# Nanobody mutations at the surface of a Bacteroides leucine-rich repeat protein

The target was a disease resistance R13L4/SHOC-2-like leucine-rich repeat (LRR) domain-containing protein from Bacteroides, possibly represented by a single domain.

Target sequence: MFFGIICIFSSCSKEEEPMKVEPRILLNKTDSLVMLDVYDKTGGGVYWGKTWDRGDYNTWTDVKTEEINGEYRIVNIQISPSAVGSLPATIGQLAELRILYLNGNIVGGLPATIANLTKLEILSVTATALGGEIPKEIGEVKRLKRLYLINNGMTGEIPVELGQLSGLMLIDLSHNHFYGTVPLTLLENPNRGVTLNYNDLTVLSWDCWLDDKYNIPSMLHNRLSGKVPENVRNTERWKDYKWLVGTQQEGYGYIE

The binder was a 124-residue nanobody, numbered sequentially rather than by an antibody scheme.

Starting sequence: QVKLEESGGGSVQTGGSLRLTCAASGRTFRLYTFGWFRQAPGKEREFVSGINNRGGIMGYADSVKGRFTISRDNAKNTVDLQMNSLKPEDTAIYYCAAVLVGGDIFTPSGISYWGQGTQVTVSS

In silico complex, binder last:
């Protein structure tokens, strides 16, 4: 008797075998729930250009998946440029996420749970109303290679923890309201491009001009001021790279 | 006002090697980060490799890691791309690119200067 038992044995009769269904590789359950939370919290179904079928992740435009350990995992997300809302803290549960692009009318700052995205390589947040500060927990995103936080109304000091990211090759924090001192740790990687134009930063250590283990950031249109020390003015590094700091906001500027 | 001129392209069989050279003229060479991009037929221009003004490697595309090596020679004002173990997928026009120090060498829209490109064709 074969029908009440999972064992498929074709005996002498043409009784219908249960159809063999190869295991379907599914999207990880946590990834699915989190992605739908992100979609809902950023105005999916209302403001995005295409409405997703919640039961079929193949309809989820701008999400990319890879098979990892027998299930599909979300590895890339591009939030719709017409999105409206906020990035939920649950984003940090996307354990295989490598690339996150944010654009649109997103508010509410970066969640500190960004630190849980330990495989994240690219974070790009551009032309949003995000606001807030860079969370110091960003220093836990050990695989981060490129960070773009451009024109988001962000403020606060640049966290020293960004300098802990030894693989971070490009940082662009332009067109925000960051203030205070550029962390020297951020510059202690001569291979790292650092662009900080159009902020409210006031202090750049003279050490970056005197020791070639540091890179020189671009800091046009900030609030740098003060007299350039003679020992800095006399260096080839100052002569070659001073244009990176050469134009400041009205009422500011270095005096040689 | 940097002018970039690529050379060294051509045809090669699978497994072969080519060395591309980008000669830069104009403004002071040491003020620039350089990179190589490539564009296969029907595809977008993609980052291949970069090298900063200090000779530090800015990275390699995953598809070329271990096979391609970027270098620069400040005395000759050149940037080279040594391409080994070439595959048909490497067939493309290869472009030299430059940004001033601190600029984004990874994103095509951030590039300040482009060369005219040199064709690399890898046959089976």
């Amino acid at each position: 008797m074969f029908f009440g038992i999972i064992c498929i044995f074709s005996s002498c009769s043409k009784e219908e075998e249960p159809m063999k269904v190869e295991p379907r590789i599914l999207l990880n359950k946590t990834d699915s729930l989190v992605m739908l939370d992100v979609y809902d919290k950023t105005g999916g179904g209302v403001y995005w250009g295409k409405t997703w079928d919640r039961g079929d992740y193949n309809t989820w435009t701008d999400v990319k998946t890879e098979e990892i350990n027998g299930e599909y995992r979300i590895v890339n997300i591009q939030i719709s440029p017409s999105a409206v809302g906020s990035l939920p803290a649950t984003i940090g549960q996307l354990a295989e996420l490598r690339i996150l692009y944010l654009n649109g009318n997103i508010v509410g700052g970066l969640p500190a749970t960004i630190a849980n995205l330990t495989k994240l390589e690219i974070l790009s947040v551009t032309a949003t109303a995000l606001g807030g500060e860079i969370p110091k927990e960003i220093g836990e995103v050990k695989r981060l290679k490129r960070l773009y936080l451009i024109n988001n109304g962000m403020t606060g000091e640049i966290p020293v923890e960004l300098g802990q990211l030894s693989g971070l090759m490009l940082i662009d924090l332009s067109h925000n309201h960051f203030y205070g001192t550029v962390p020297l740790t951020l510059l202690e990687n001569p291979n790292r491009g650092v662009t900080l134009n159009y902020n409210d930063l006031t202090v750049l250590s003279w050490d970056c001009w005197l020791d070639d283990k540091y890179n020189i950031p671009s800091m046009l249109h900030n609030r740098l001021s003060g007299k350039v020390p003679e020992n800095v003015r006399n260096t080839e590094r100052w002569k070659d790279y001073k244009w990176l700091v050469g134009t400041q906001q009205e009422g500011y500027g270095y005096i040689e | 006002q940097v002018k970039l001129e690529e050379s060294g392209g051509g045809s090669v069989q699978t497994g072969g090697s080519l060395r591309l050279t980008c000669a830069a003229s104009g403004r002071t060479f040491r003020l620039y980060t350089f990179g190589w991009f490539r564009q296969a037929p029907g595809k977008e221009r993609e980052f291949v490799s970069g090298i900063n003004n200090r000779g530090g490697i800015m990275g390699y595309a995953d598809s070329v890691k271990g096979r391609f090596t970027i270098s620069r020679d400040n005395a000759k004002n050149t940037v080279d791309l040594q391409m080994n173990s070439l595959k048909p997928e490497d067939t493309a026009i290869y472009y030299c690119a430059a940004v001033l120090v601190g600029g984004d060498i990874f994103t095509p829209s951030g590039i300040s200067y482009w060369g005219q490109g040199t064709q690399v064709t890898v046959s089976s």

The target site spanned strands (Arg146, Tyr148, Leu170, Gly193 to Thr195), loops (Met169, Pro190 to Arg192, Asp212) and a helical patch (Arg237, Asp240, Tyr241, Trp243, Leu244). The binder's CDR1 faced the helical patch, CDR2 mainly the loops, and CDR3 both strands and helix.

All structures and binding outcomes here were computed, and none was measured experimentally. Each design was compared with the baseline, the best design up to that point.

## 1. G56A

G56A in CDR2 gave a much better predicted binder and became the baseline. Gly56 had only grazed target Asn191, whereas Ala56 packed against it, and binder Arg54 gained a hydrogen bond to the target Pro190 backbone. The methyl group probably filled a small gap and may also have stiffened the loop.

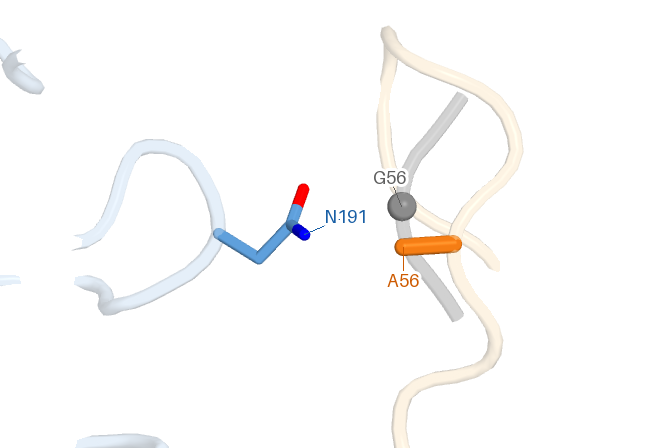
G56A beside target Asn191, with the old side chain gray, the new one orange and target residues blue. Throughout, dashed lines are the polar contacts of just the one model drawn; the text goes by what most predictions agree on, which may be fewer bonds.

## 2. R54Y and F106Y

With R54Y in CDR2 and F106Y in CDR3, predicted binding was greatly reduced, and both were discarded. Arg54 had hydrogen-bonded to the backbone of target Pro190 and Asp212, while Phe106 had packed on target Arg146 and Leu170. The variant could not be placed reliably, so neither tyrosine could be singled out.

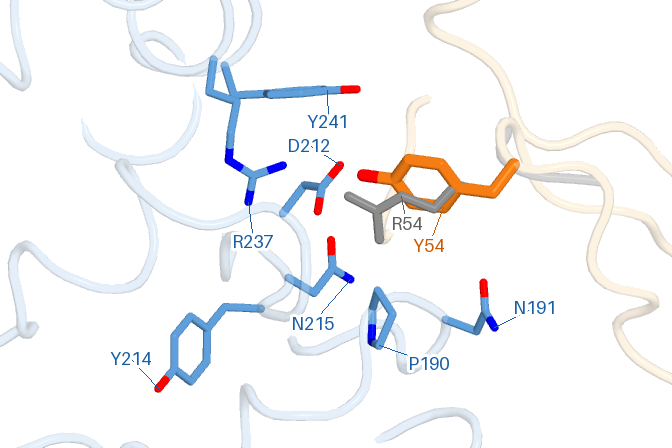
R54Y overlaid on the baseline pose, near target Pro190, Asp212 and Arg237.

## 3. G103S and T107S

The CDR3 pair G103S and T107S made a far poorer predicted binder and was dropped. Gly103 had lightly touched target Leu170, and Thr107 target Tyr148. No dependable pose emerged, and these marginal contacts did not explain the loss, although the loop may have needed glycine's backbone freedom.

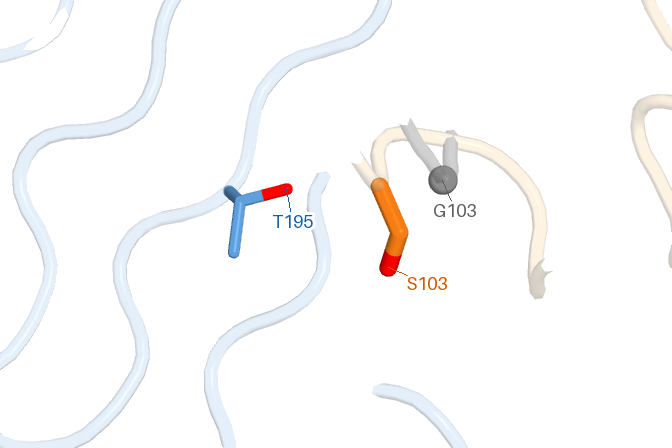
G103S near target Thr195.

## 4. M58W

M58W in CDR2 left predicted binding essentially unchanged, and the baseline stood. Met58 had packed on target Met169. The larger indole also reached Leu170 and Gly193 and hydrogen-bonded to the Asn191 backbone. Binder Leu31 lost its packing on target Asp240, which may have offset these gains.

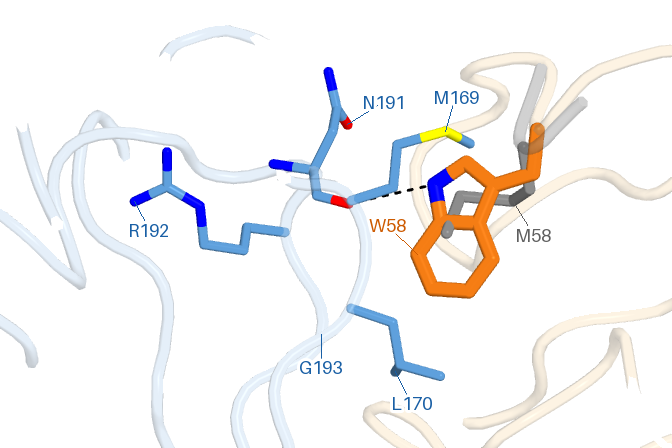
M58W with target Met169, Leu170, Asn191 and Gly193.

## 5. L31H

Predicted binding was reduced by L31H in CDR1, which was not retained. Leu31 had packed on target Asp240 and Tyr241. His31 kept these contacts, added packing on Trp243, and hydrogen-bonded to Trp243 and the Asp240 backbone. The richer contacts did not account for the decline.

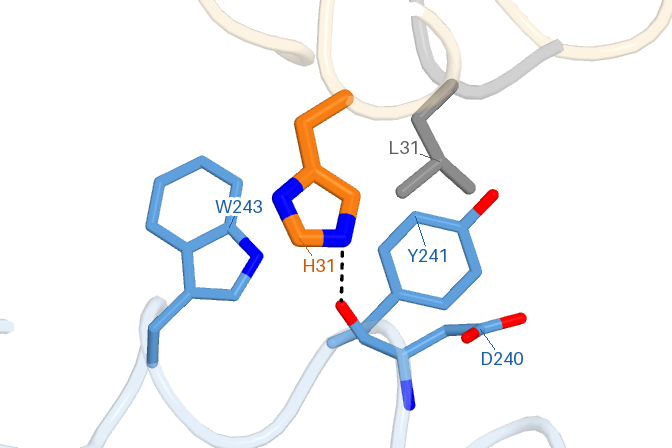
L31H with target Asp240, Tyr241 and Trp243.

## 6. R30N

The CDR1 mutation R30N yielded a poorer predicted binder and was set aside. Arg30 had formed a salt bridge with target Asp240, whereas the shorter, neutral Asn30 merely brushed Tyr241. Loss of the charge pair was the likely cause.

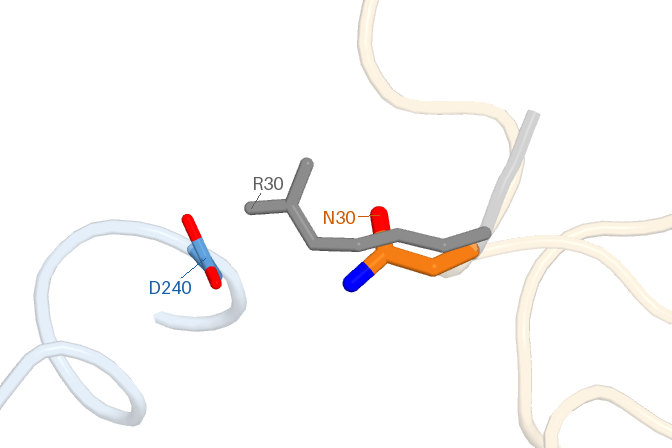
R30N near target Asp240.

## 7. N52Q

N52Q in CDR2 sharply reduced predicted binding and was rejected. Asn52 had hydrogen-bonded to target Asn191, but Gln52 only packed against it. Binder Asn53 and Val101 also lost their contacts with target Tyr241, and Arg54 lost its bond to Pro190. One extra methylene apparently misplaced the amide and disturbed the surrounding interface.

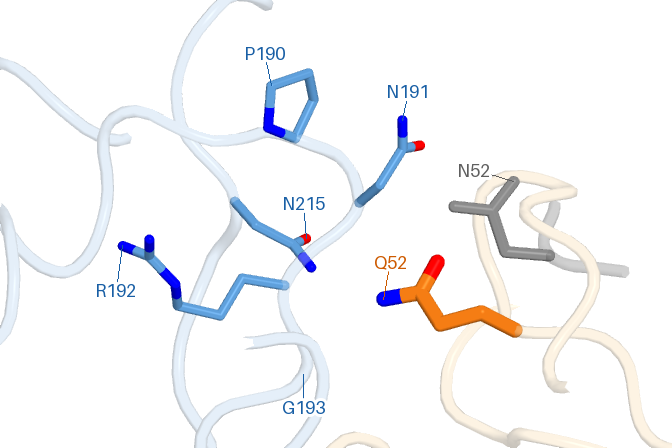
N52Q beside target Pro190, Asn191 and Arg192.

## 8. L31I and G102S

Combining L31I in CDR1 with G102S in CDR3 made no appreciable difference to predicted binding, so neither was kept. Ile31 preserved leucine's packing on target Asp240 and Tyr241 and also reached Trp243. Ser102 maintained glycine's backbone hydrogen bond to target Thr195. Both seemed tolerated, though opposing effects could have cancelled.

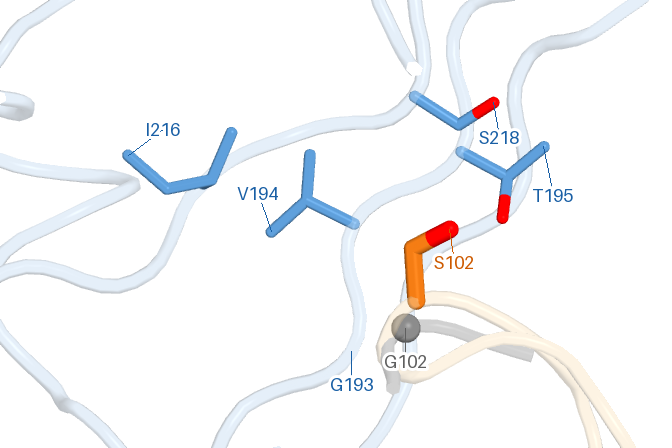
G102S with target Gly193, Val194 and Thr195.

## 9. N53H and M58W

N53H and M58W, both in CDR2, together improved predicted binding and entered the baseline. His53 gave up asparagine's hydrogen bond to target Tyr241 and barely reached that residue or Pro190. Trp58 again extended from target Met169 to Leu170, Gly193 and the Asn191 backbone.

Binder Asn52 gained a hydrogen bond to the Asn191 backbone and Phe106 gained packing on Met169, while Arg54 lost its bonds to the target backbone. Since M58W alone had been neutral, the benefit presumably involved His53, either by itself or together with Trp58.

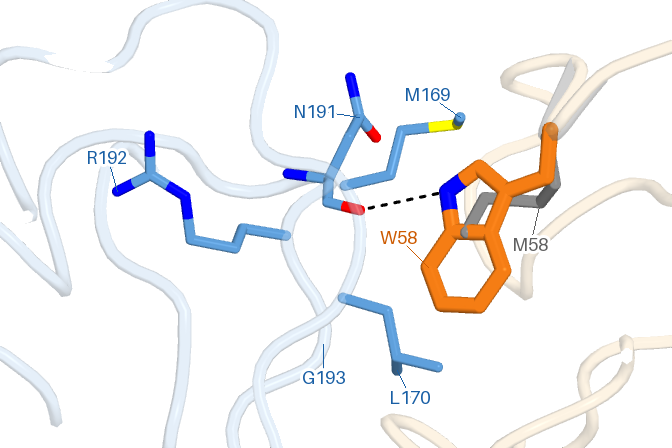
M58W with target Met169, Leu170, Asn191 and Gly193.

## 10. L100F and F106W

A much poorer predicted binder resulted from L100F and F106W in CDR3, and both were abandoned. Position 100 still packed on target Trp243, and position 106 on Arg146, Met169 and Leu170. Despite some gains elsewhere, binder Trp58, Val101 and Asp104 lost packing on target Gly193, Tyr241 and Leu170, respectively. The added bulk of either ring, or both, may have displaced neighbouring residues.

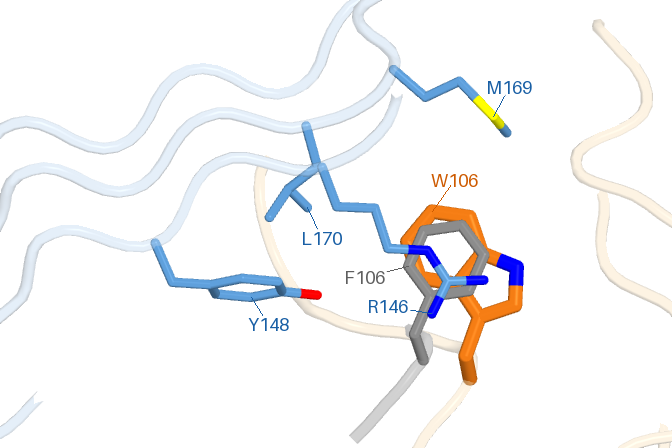
F106W with target Arg146, Tyr148, Met169 and Leu170.

## 11. L31H and G110S

When L31H in CDR1 was paired with G110S in CDR3, predicted binding was improved, and both were carried forward. In this baseline, Leu31 had packed only on target Tyr241. His31 packed on Asp240, Tyr241 and Trp243 and hydrogen-bonded to both the side chain and backbone of Asp240. Binder Val101 gained packing on target Leu244.

Neither Gly110 nor Ser110 made a persistent target contact. Because L31H alone had been unfavorable in design 5, the gain could have reflected the altered CDR2, an indirect effect of Ser110, or both.

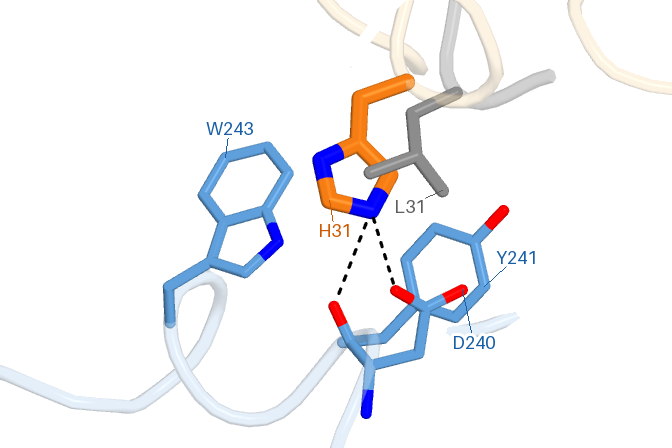
L31H with target Asp240, Tyr241 and Trp243.

## 12. H31F

Predicted binding was about the same after H31F in CDR1, and histidine stayed. Phe31 packed on the same target residues, Asp240, Tyr241 and Trp243, but could not reproduce the hydrogen bonds to Asp240. Those bonds therefore appeared dispensable when a nonpolar ring covered the patch.

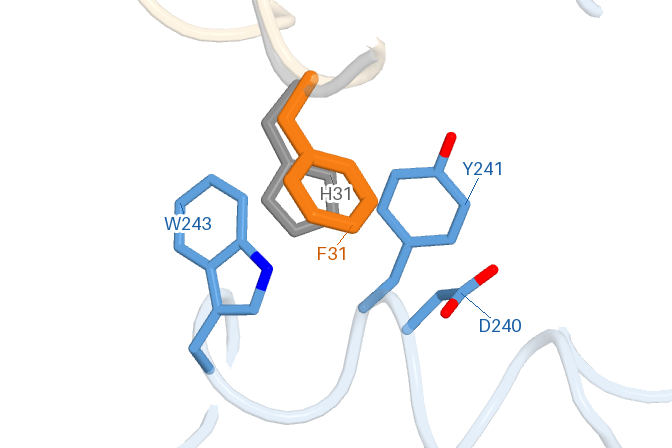
H31F with target Asp240, Tyr241 and Trp243.

## 13. G102L

G102L in CDR3 produced a far poorer predicted binder and was not adopted. Leu102 packed on target Gly193 but lost glycine's backbone hydrogen bond to Thr195, and binder Asn52 lost its bond to the Asn191 backbone. Serine had preserved the Thr195 bond, suggesting that leucine was too large to let the main chain approach.

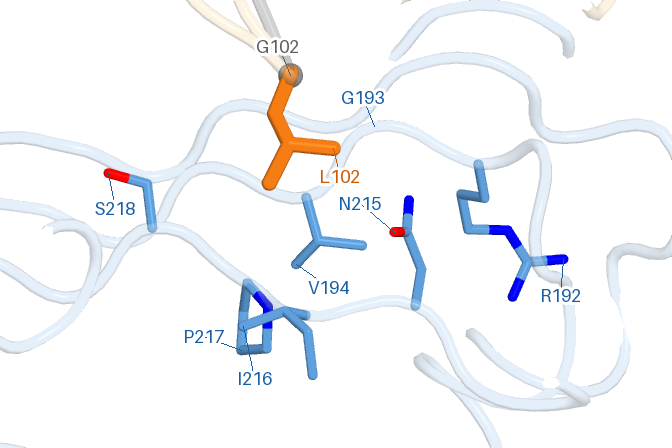
G102L with target Gly193, Val194 and Ile216.

## 14. H31K and R54M

H31K in CDR1 and R54M in CDR2 greatly reduced predicted binding, leaving the baseline in place. Of histidine's contacts, Lys31 kept only the packing on target Trp243. Arg54 had packed on target Pro190, close to the like-charged Arg237, whereas Met54 lay against Ile216 and Tyr241.

Binder Asn52 lost its hydrogen bonds to target Asn191, and Leu100 lost contact with Trp243. Any relief of charge repulsion was apparently outweighed, but the two mutations could not be separated.

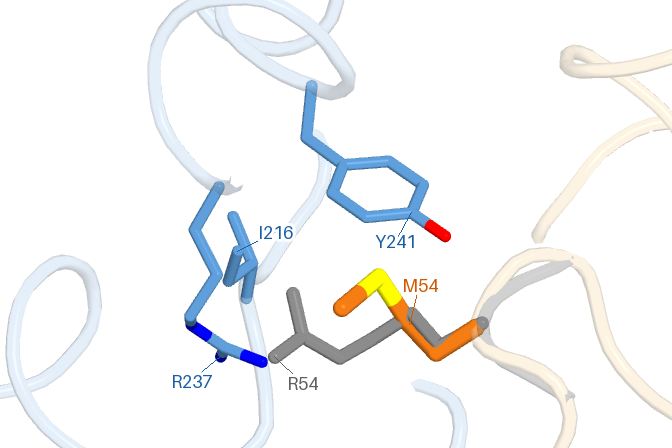
R54M with target Ile216, Arg237 and Tyr241, with the old binder overlaid on the new pose.

## What the predictions favored at this site

Design 11 was the best overall, carrying L31H, N53H, G56A, M58W and G110S. It had a confidently modelled interface and was a much better predicted binder than the starting nanobody.

Final sequence: QVKLEESGGGSVQTGGSLRLTCAASGRTFRHYTFGWFRQAPGKEREFVSGINHRGAIWGYADSVKGRFTISRDNAKNTVDLQMNSLKPEDTAIYYCAAVLVGGDIFTPSSISYWGQGTQVTVSS

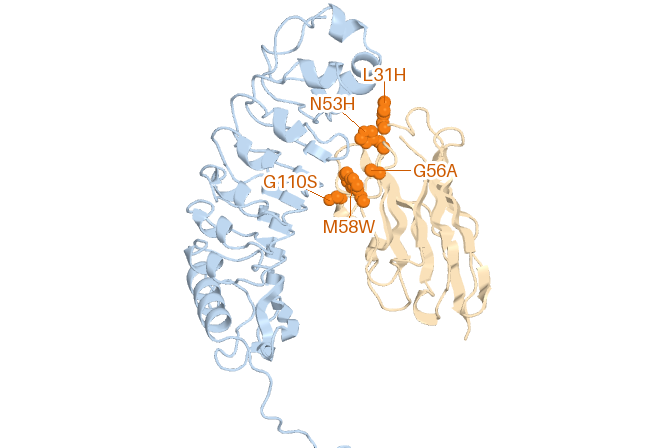
The final complex, with the target pale blue, the binder pale orange and side chains that differ from the start as orange spheres.

At the helical patch, the predictions favored a positive charge at binder position 30, where arginine paired with target Asp240. Position 31 accepted a hydrophobic or neutral ring side chain against Asp240, Tyr241 and Trp243, although histidine's effect depended on context. Binder Leu100 and Val101 supplied further nonpolar packing.

Around target Asn191, the predictions favored the short amide of binder Asn52 and the methyl of Ala56, the only improvement traced to a single mutation. Trp58 covered target Met169 and Leu170 but was part of a gain only alongside His53.

Along the strands, binder position 102 was best kept small, preserving its backbone bond to target Thr195. Binder Asp104, never varied, hydrogen-bonded to target Tyr148, and Phe106 packed on Arg146, Met169 and Leu170.

The predictions argued against removing the charge at position 30, lengthening Asn52 or placing a bulky residue at 102. Replacing Arg54, Leu100, Gly103, Phe106 or Thr107, or introducing Lys31, also warranted caution, though each was tested only within an unfavorable pair. Added contacts were an unreliable guide, and preserving the hydrogen bonds to target Asn191 and Thr195 appeared to matter more.